# Reading a Nanobody Interface, One Edit at a Time

The target is a bacterial glyoxalase/bleomycin resistance protein/dioxygenase, and the binder is a nanobody. Every structure below, and every gain, loss or tie in binding, is a computed estimate and not a measurement.

Target sequence: MKRFHIALAVANLDDSIADYSRRLGQPPSAIVPGKYAMWRTDLLNFSINETPAQAGQLRHVGFEDDSAAAYSSSVDVNGLEWELFSAAEQDARIVSTYGKAVRSTPL

Starting nanobody, the first baseline, numbered sequentially along the chain: QVQLQESGGGLVQTGGSLRLSCKASGRTFKNYLLAWSRQAPGKQREFVASISSDSGPSYYSGSVKGRFTVSRDNAKETVYLQMNDLKPEDSAVYYCAAIDLELVEDRHNGNVYWGRGTQVTVSS

## 1. L101→T and H108→G

Both edits sit in CDR3. Looking at L101→T with H108→G, the predicted binding verdict is neutral, so the baseline stays as it is. In the baseline, the binder's L101 only grazes the target's A18 and R22, and H108 has no lasting contact. In the candidate, T101 packs against R22 and its backbone hydrogen-bonds to R22, while the backbone of G108 hydrogen-bonds to the target's D14. W114 also gains packing on P106. The contacts look richer, yet they don't explain why the prediction fails to move.

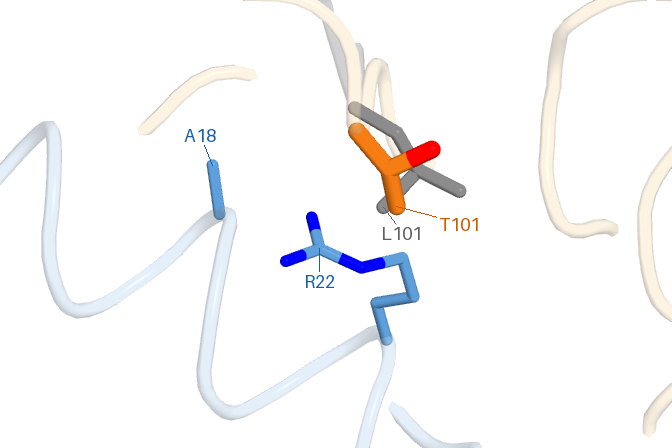
Close-up of L101→T near the target's A18 and R22, with the old side chain in gray, the new one in orange and the target in blue. In every panel, a dashed line is a polar contact in that particular model; the text goes by what most predictions agree on, which may be fewer bonds.

## 2. I99→Y, G110→H and V112→D

All three edits fall in CDR3. Placed in the baseline together, they are predicted to shift binding strongly and unfavorably, and none is kept. The baseline's I99 packs against the target's S21 and P27, V112 packs against I31, and G110 lightly meets D14. With the edits, the model finds no dependable placement, so the new contacts can't be read. One likely factor is D112, since a charged group is a poor partner for greasy I31.

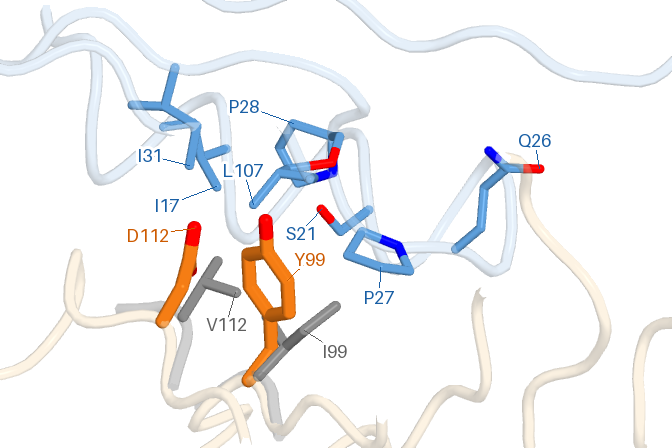
Close-up of I99→Y and V112→D, the variant laid onto the earlier design's pose, with the target's I17, S21, Q26, P27, P28, I31 and L107.

## 3. L33→Y, H108→R and N109→S

L33 is in CDR1; H108 and N109 are in CDR3. The binder with these edits should bind the target far less avidly than the baseline, which therefore stands. Before the change, L33 packs against the target's G25, while H108 and N109 touch nothing steadily. Afterwards the predicted complex is too uncertain to interpret. Tyrosine is much bulkier than leucine and may not fit beside G25, though the trial can't separate it from its companions.

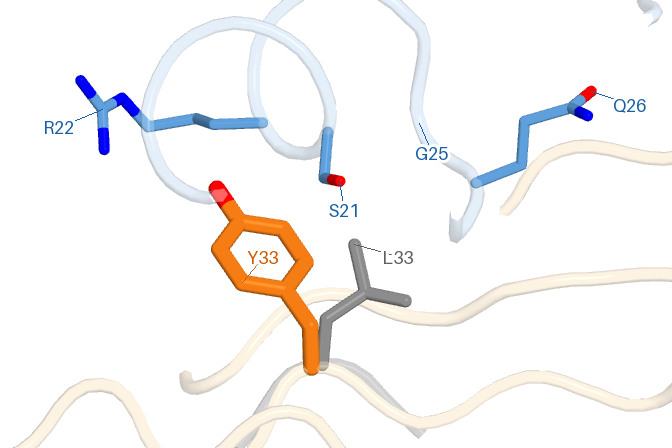
Close-up of L33→Y, the variant laid onto the earlier design's pose, with the target's S21, R22, G25 and Q26.

## 4. Y59→R, L101→H and V112→T

Y59 belongs to CDR2, the other two positions to CDR3. Introduced together, these edits give a predicted affinity that is badly compromised, and the baseline is unchanged. In it, Y59 packs against the target's G25, V112 packs against I31, and L101 makes only slight contact with A18 and R22. No trustworthy pose emerges for the candidate. Perhaps R59 contributes: it trades a neutral aromatic ring for a charge that G25 has no opposite charge to answer.

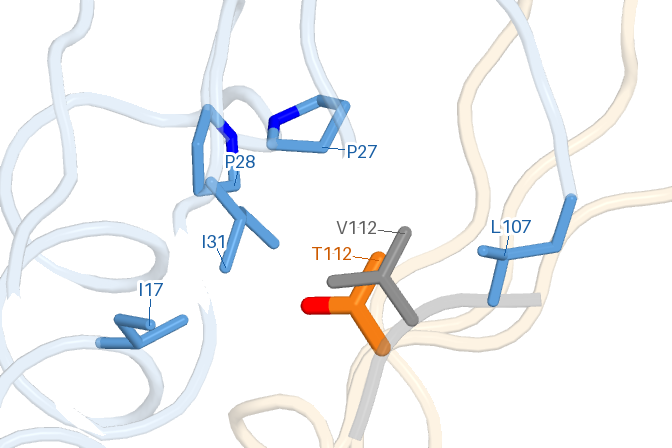
Close-up of V112→T with the target's I17, P27, P28, I31 and L107.

## 5. S50→Y, D100→E and R107→Y

S50 is in CDR2, D100 and R107 in CDR3. In this variant, recognition of the target is predicted to be far poorer, and the edits are dropped. The baseline's S50 uses its side chain to hydrogen-bond to the backbone of the target's G25, R107 packs against D14, and D100 brushes A18. The candidate's interface can't be modelled with any certainty. Losing the positive charge of R107 beside acidic D14 may be part of the cost.

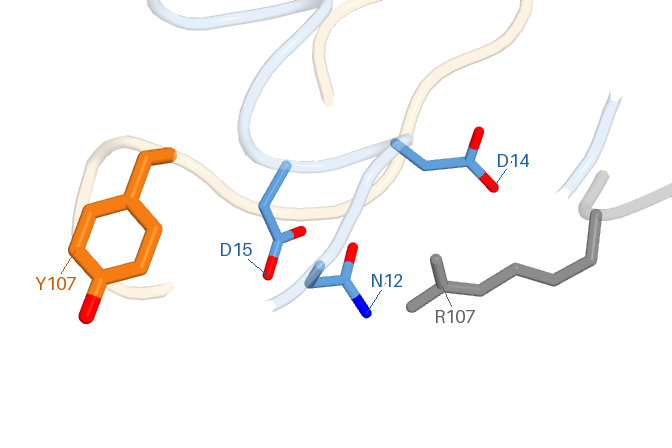
Close-up of R107→Y, the variant laid onto the earlier design's pose, with the target's N12, D14 and D15.

## 6. A35→P, L101→N and G110→L

A35 lies in CDR1, L101 and G110 in CDR3. If the binder undergoes these edits, its complex with the target is expected to form far less readily, so the baseline carries on. There, A35 packs against the target's P27, while L101 (near A18 and R22) and G110 (near D14) make only passing contact. The new arrangement is left unresolved. Proline stiffens a backbone, so P35 may disturb its loop, but the blame can't be assigned.

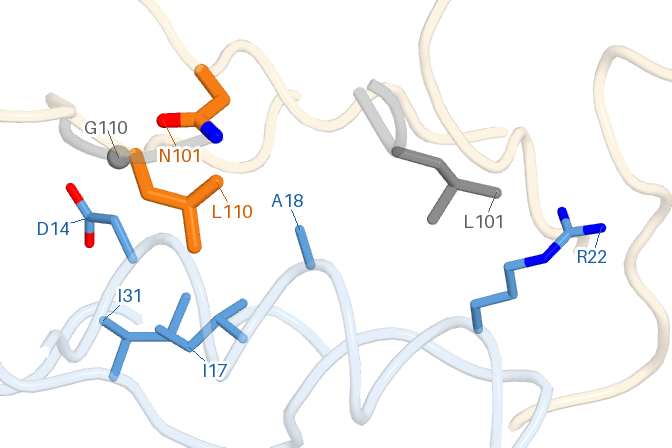
Close-up of L101→N and G110→L with the target's D14, I17, A18, R22 and I31.

## 7. E105→R and N111→L

Both edits are in CDR3. Looking at E105→R with N111→L, the predicted binding verdict is favorable, and both join the baseline. Position 105 has no steady contact with the target before or after. Position 111 changes more: N111 only skims D14, I17 and A18, whereas L111 packs against D14 and I17. Elsewhere, I99 lets go of P27. Leucine is greasier than asparagine, which probably suits I17, though E105→R may also contribute.

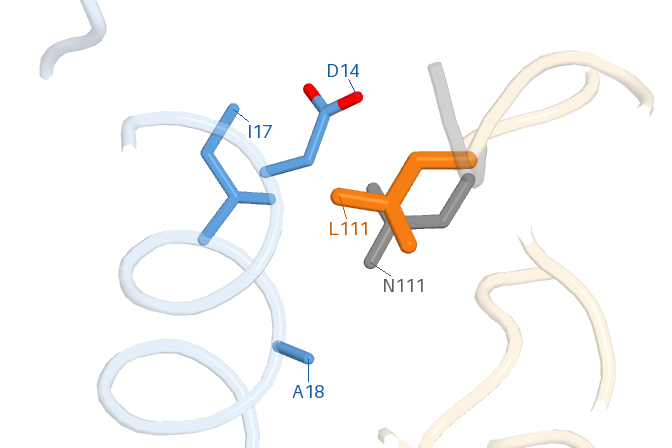
Close-up of N111→L with the target's D14, I17 and A18.

## 8. D100→G, L103→V and Y113→V

This candidate again edits only CDR3. Placed in the baseline, the three changes are predicted to shift binding sharply and unfavorably; none is carried forward. L103 loses its light touch on the target's D15 and A18, which the shorter V103 may not reach. G100 merely grazes A18, and position 113 is without steady contact throughout. I99 regains S21 and P27, and Y95 packs against P106, but Q44 loses A87 and L111 loses both D14 and I17.

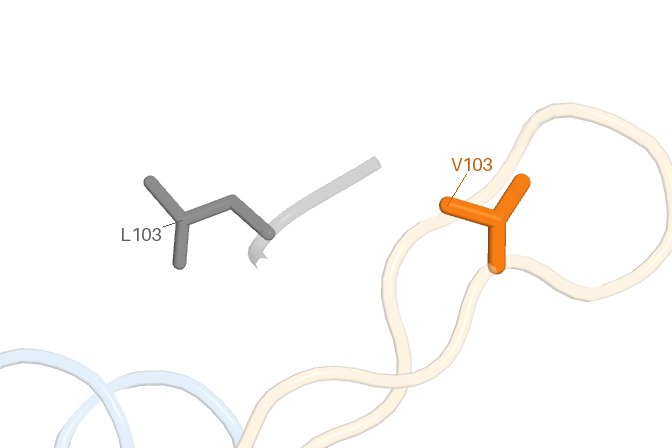
Close-up of L103→V, the old binder laid onto the new pose, with no target residue close enough to be drawn.

## 9. S50→G, L101→Q and Y113→F

S50 is in CDR2; L101 and Y113 are in CDR3. The binder with these edits should bind the target far less avidly than the baseline, which holds. S50's hydrogen bond to the backbone of the target's G25 disappears, presumably because glycine has no side chain to make it. Q101 keeps L101's packing on R22 and adds a side-chain hydrogen bond to the backbone of A18. F47 gains G25 and I99 gains P27, while Q44 loses A87. Position 113 touches nothing steadily either way.

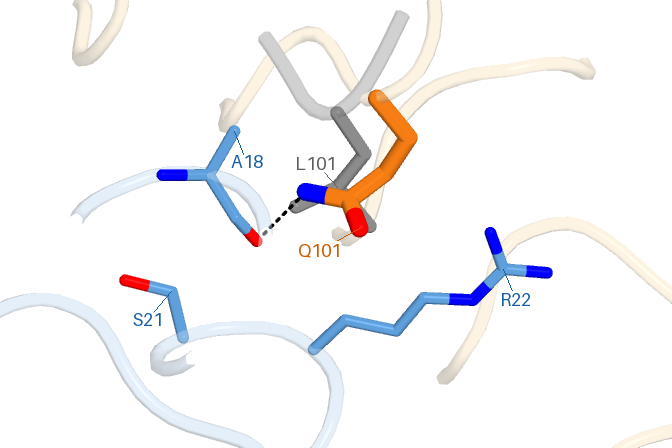
Close-up of L101→Q with the target's A18, S21 and R22.

## 10. L33→I and Y59→D

L33 is in CDR1 and Y59 in CDR2. Introduced together, the edits give a predicted affinity that is severely compromised, and the baseline remains. Both original residues pack against the target's G25, so this pair alters two supports of the same spot. No reliable pose is available for the replacements. Aspartate swaps a broad aromatic ring for a small charged group, a plausible loss at G25; how much the milder leucine-to-isoleucine change matters is unclear.

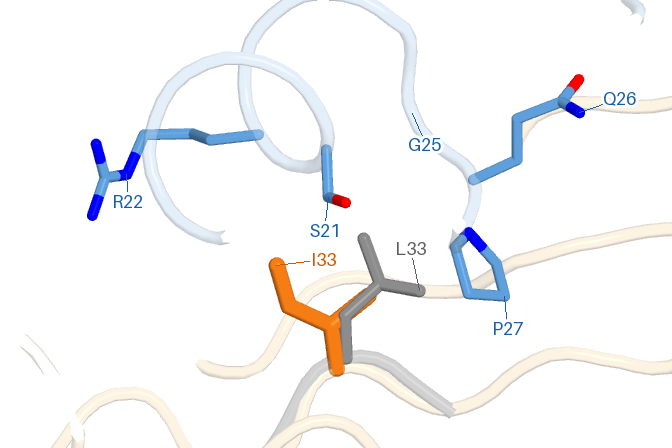
Close-up of L33→I, the variant laid onto the earlier design's pose, with the target's S21, R22, G25, Q26 and P27.

## 11. I99→V, L101→V and L103→R

All three edits are in CDR3. In this variant, recognition of the target is predicted to be better, and all three enter the baseline. I99 has only loose contact with I17, S21 and P28; V99 packs against P27. V101 keeps L101's packing on R22 and adds S21. L103 barely meets D15 and A18, but R103 packs against D14 and A18 and forms a salt bridge with D15, where opposite charges plausibly help. L33 also gains Q26. The three contributions remain unseparated.

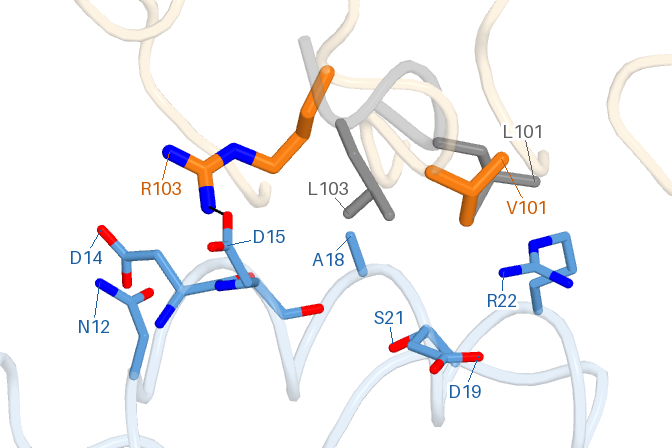
Close-up of L101→V and L103→R with the target's N12, D14, D15, A18, D19, S21 and R22.

## 12. L33→G and L111→K

The first edit is in CDR1, the second in CDR3. If the binder undergoes both, its complex with the target is expected to form far less readily, so neither is adopted. L33 packs against the target's G25 and Q26, and L111 against D14, I17 and A18. The candidate's own contacts can't be read from an uncertain model. Glycine has no side chain to replace leucine's packing, which probably hurts, but the effect of K111 isn't isolated.

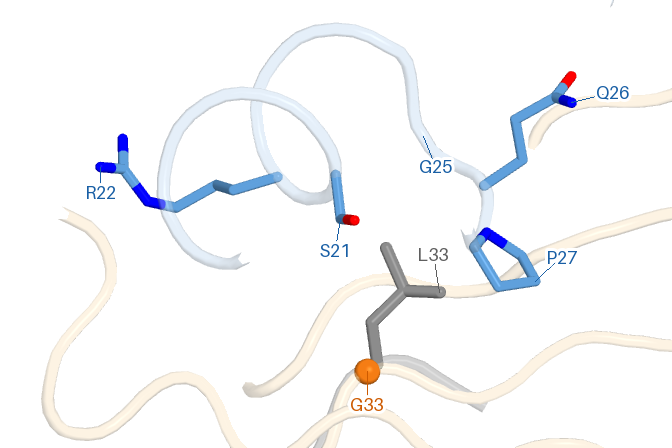
Close-up of L33→G, the variant laid onto the earlier design's pose, with the target's S21, R22, G25, Q26 and P27.

## 13. A35→S and Y59→I

A35 is in CDR1, Y59 in CDR2. Looking at the two edits together, the predicted binding verdict is strongly unfavorable, and the baseline stays. Yet both direct contacts survive: S35 still packs against the target's P27, and I59 against G25. The visible losses lie elsewhere, in Q44's side-chain hydrogen bond to the backbone of A87 and R107's salt bridge with D15. Isoleucine lacks tyrosine's aromatic ring, which may matter, but the contacts don't show how these edits cause the distant losses.

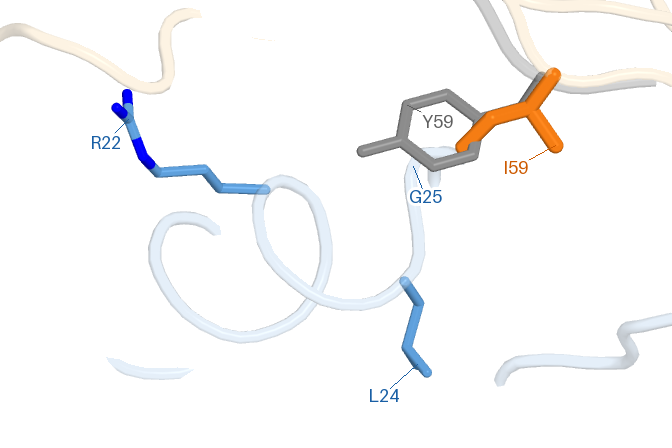
Close-up of Y59→I with the target's R22, L24 and G25.

## 14. S50→L, V99→L and L111→W

S50 is in CDR2; V99 and L111 are in CDR3. Placed in the baseline, this trio is predicted to shift binding heavily and unfavorably, and it is set aside. The baseline has S50 hydrogen-bonding to the backbone of the target's G25, V99 packing against P27, and L111 packing against D14, I17 and A18. The replacements have no dependable modelled position. Tryptophan is far larger than leucine and may crowd its neighbors, though any of the three could be responsible.

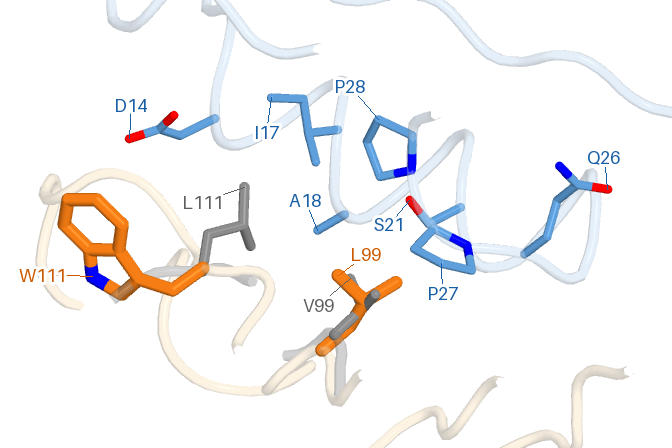
Close-up of V99→L and L111→W, the variant laid onto the earlier design's pose, with the target's D14, I17, A18, S21, Q26, P27 and P28.

## 15. L33→M, V101→A and R103→A

L33 is in CDR1, the others in CDR3. The binder with these edits should bind the target less avidly than the baseline, a plain drop, and the baseline is kept. M33 holds on to the target's G25 and Q26. A101, however, gives up V101's packing on S21 and R22 for a faint touch on A18, and A103 has no steady contact. Alanine carries no charge, so R103's salt bridge with D15 goes, a likely cost. R107 loses its own salt bridge with D15, while Y95 gains P106.

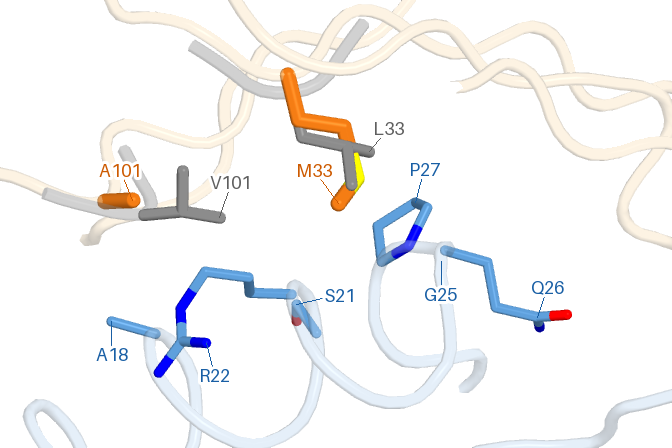
Close-up of L33→M and V101→A with the target's A18, S21, R22, G25, Q26 and P27.

## 16. S50→L and V101→I

S50 is in CDR2 and V101 in CDR3. Introduced together, they give a predicted affinity that is greatly compromised, so the baseline doesn't change. S50 hydrogen-bonds to the backbone of the target's G25, and V101 packs against S21 and R22. What the new residues touch is unknown, because the model doesn't settle. Leucine's side chain can't hydrogen-bond as serine's does, a probable handicap at G25; the part played by I101 stays open.

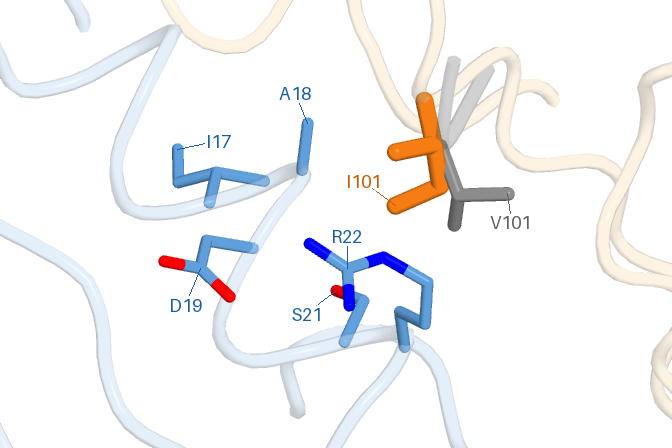
Close-up of V101→I, the variant laid onto the earlier design's pose, with the target's I17, A18, D19, S21 and R22.

## 17. R103→P, H108→G and L111→P

These are all CDR3 edits. In this variant, recognition of the target is predicted to be much poorer, and none is retained. The binder's pose shifts. P103 has no steady contact, so R103's packing on the target's D14 and A18 and its salt bridge with D15 are gone, as expected when a charged side chain is removed. P111 keeps D14 and I17 but not A18, and G108 touches nothing lasting. L33 loses Q26, V101 loses S21, and R107 loses its salt bridge with D15.

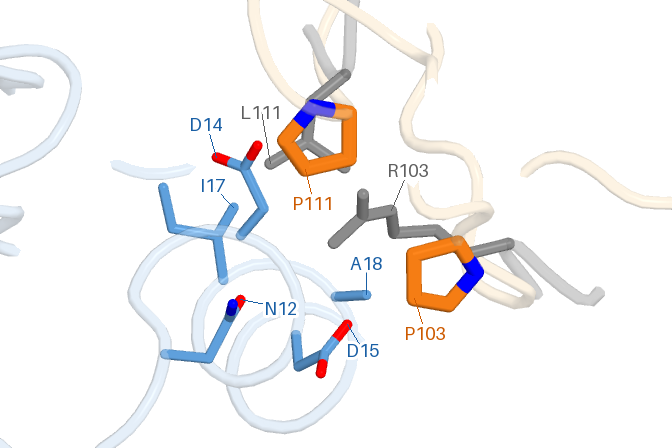
Close-up of R103→P and L111→P with the target's N12, D14, D15, I17 and A18.

## 18. S58→T, V101→T and E102→S

S58 is in CDR2; V101 and E102 are in CDR3. If the binder undergoes these edits, its complex with the target is expected to form more readily, and all three join the baseline. T101 keeps V101's packing on S21 and R22 and adds a backbone hydrogen bond to R22. S102 skims A18 and R22, while T58 makes no steady contact. V99 gains S21 and R105 gains A18. Yet R103 loses D14, A18 and its salt bridge with D15, and now lies near the like-charged R22. The contacts only partly account for the gain.

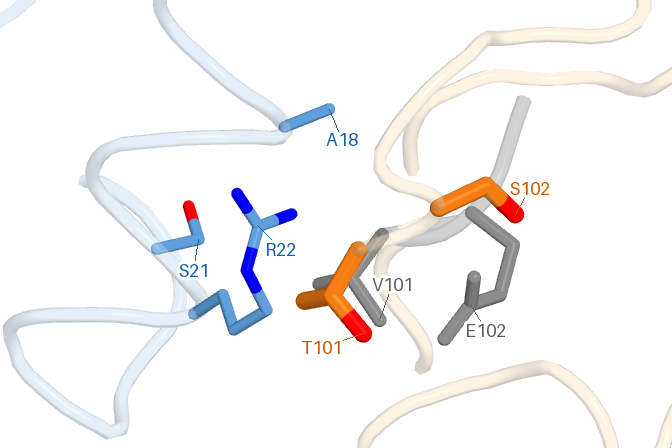
Close-up of V101→T and E102→S with the target's A18, S21 and R22.

## 19. S102→Y and V112→T

Both edits are in CDR3. Looking at S102→Y with V112→T, the predicted binding verdict is strongly unfavorable, and the baseline stands. Y102 loses S102's slight touch on the target's A18 and R22; its much larger side chain may be hard to accommodate. Position 112 trades packing on S104 for packing on I31. Q44 also loses A87, and R105 loses A18. The two edits can't be told apart here.

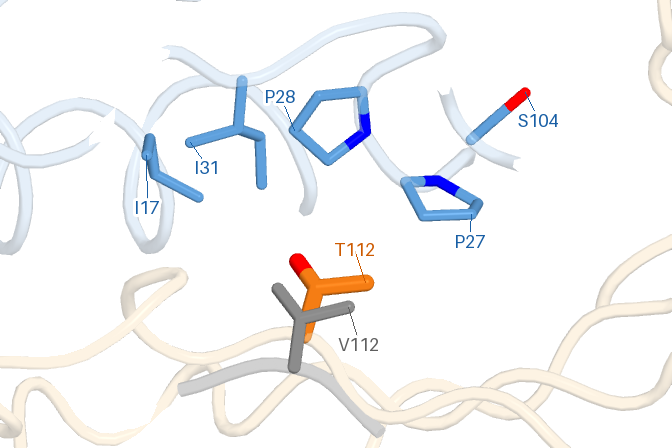
Close-up of V112→T with the target's I17, P27, P28, I31 and S104.

## The design that stands

The best design is the candidate carrying S58→T, V101→T and E102→S on top of the earlier accepted edits. Relative to the start, it has S58→T, I99→V, L101→T, E102→S, L103→R, E105→R and N111→L, and it is predicted to bind far better.

Best design: QVQLQESGGGLVQTGGSLRLSCKASGRTFKNYLLAWSRQAPGKQREFVASISSDSGPTYYSGSVKGRFTVSRDNAKETVYLQMNDLKPEDSAVYYCAAVDTSRVRDRHNGLVYWGRGTQVTVSS

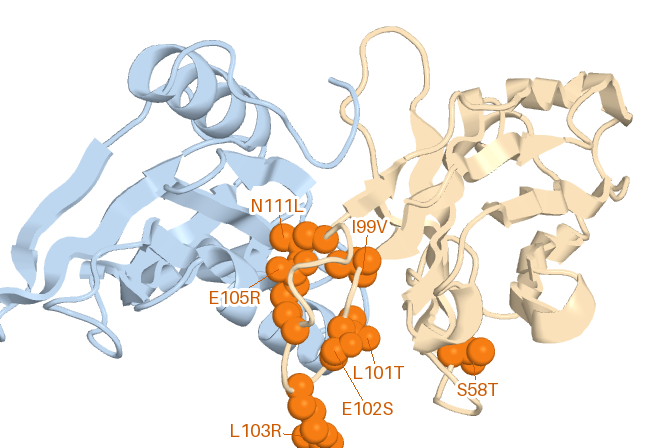
The whole final complex, with the target in pale blue, the binder in pale orange, and the side chains that differ from the start as orange spheres.

## What this target wants from a binder

The predictions favor a binder that keeps its CDR1 and CDR2 contacts around the target's G25, Q26 and P27. Leucine at 33 is the safest choice: candidates with tyrosine, isoleucine or glycine fall far behind, and methionine keeps the contacts but arrives in a weaker combination. Position 35 favors small alanine, position 50 a serine that can hydrogen-bond to G25's backbone, and position 59 an aromatic tyrosine. Every replacement tried at these three sits in a much weaker candidate, always with company.

In CDR3, the target's S21, R22 and P27 favor a compact, greasy valine at 99 and threonine at 101, though threonine at 101 was neutral in its first setting. Leucine at 111 suits I17 and D14; lysine, tryptophan and proline there all accompany large losses. Valine at 112 is best left alone, since aspartate and threonine both come with steep drops. Arginine at 103 looks useful near acidic D14 and D15, but its salt bridge isn't essential, because the best design lacks it.

What to avoid, then, is charge at 59 or 112, bulk at 102, and the loss of serine at 50. Because no edit was tried alone, these are leanings to test one at a time, not settled rules.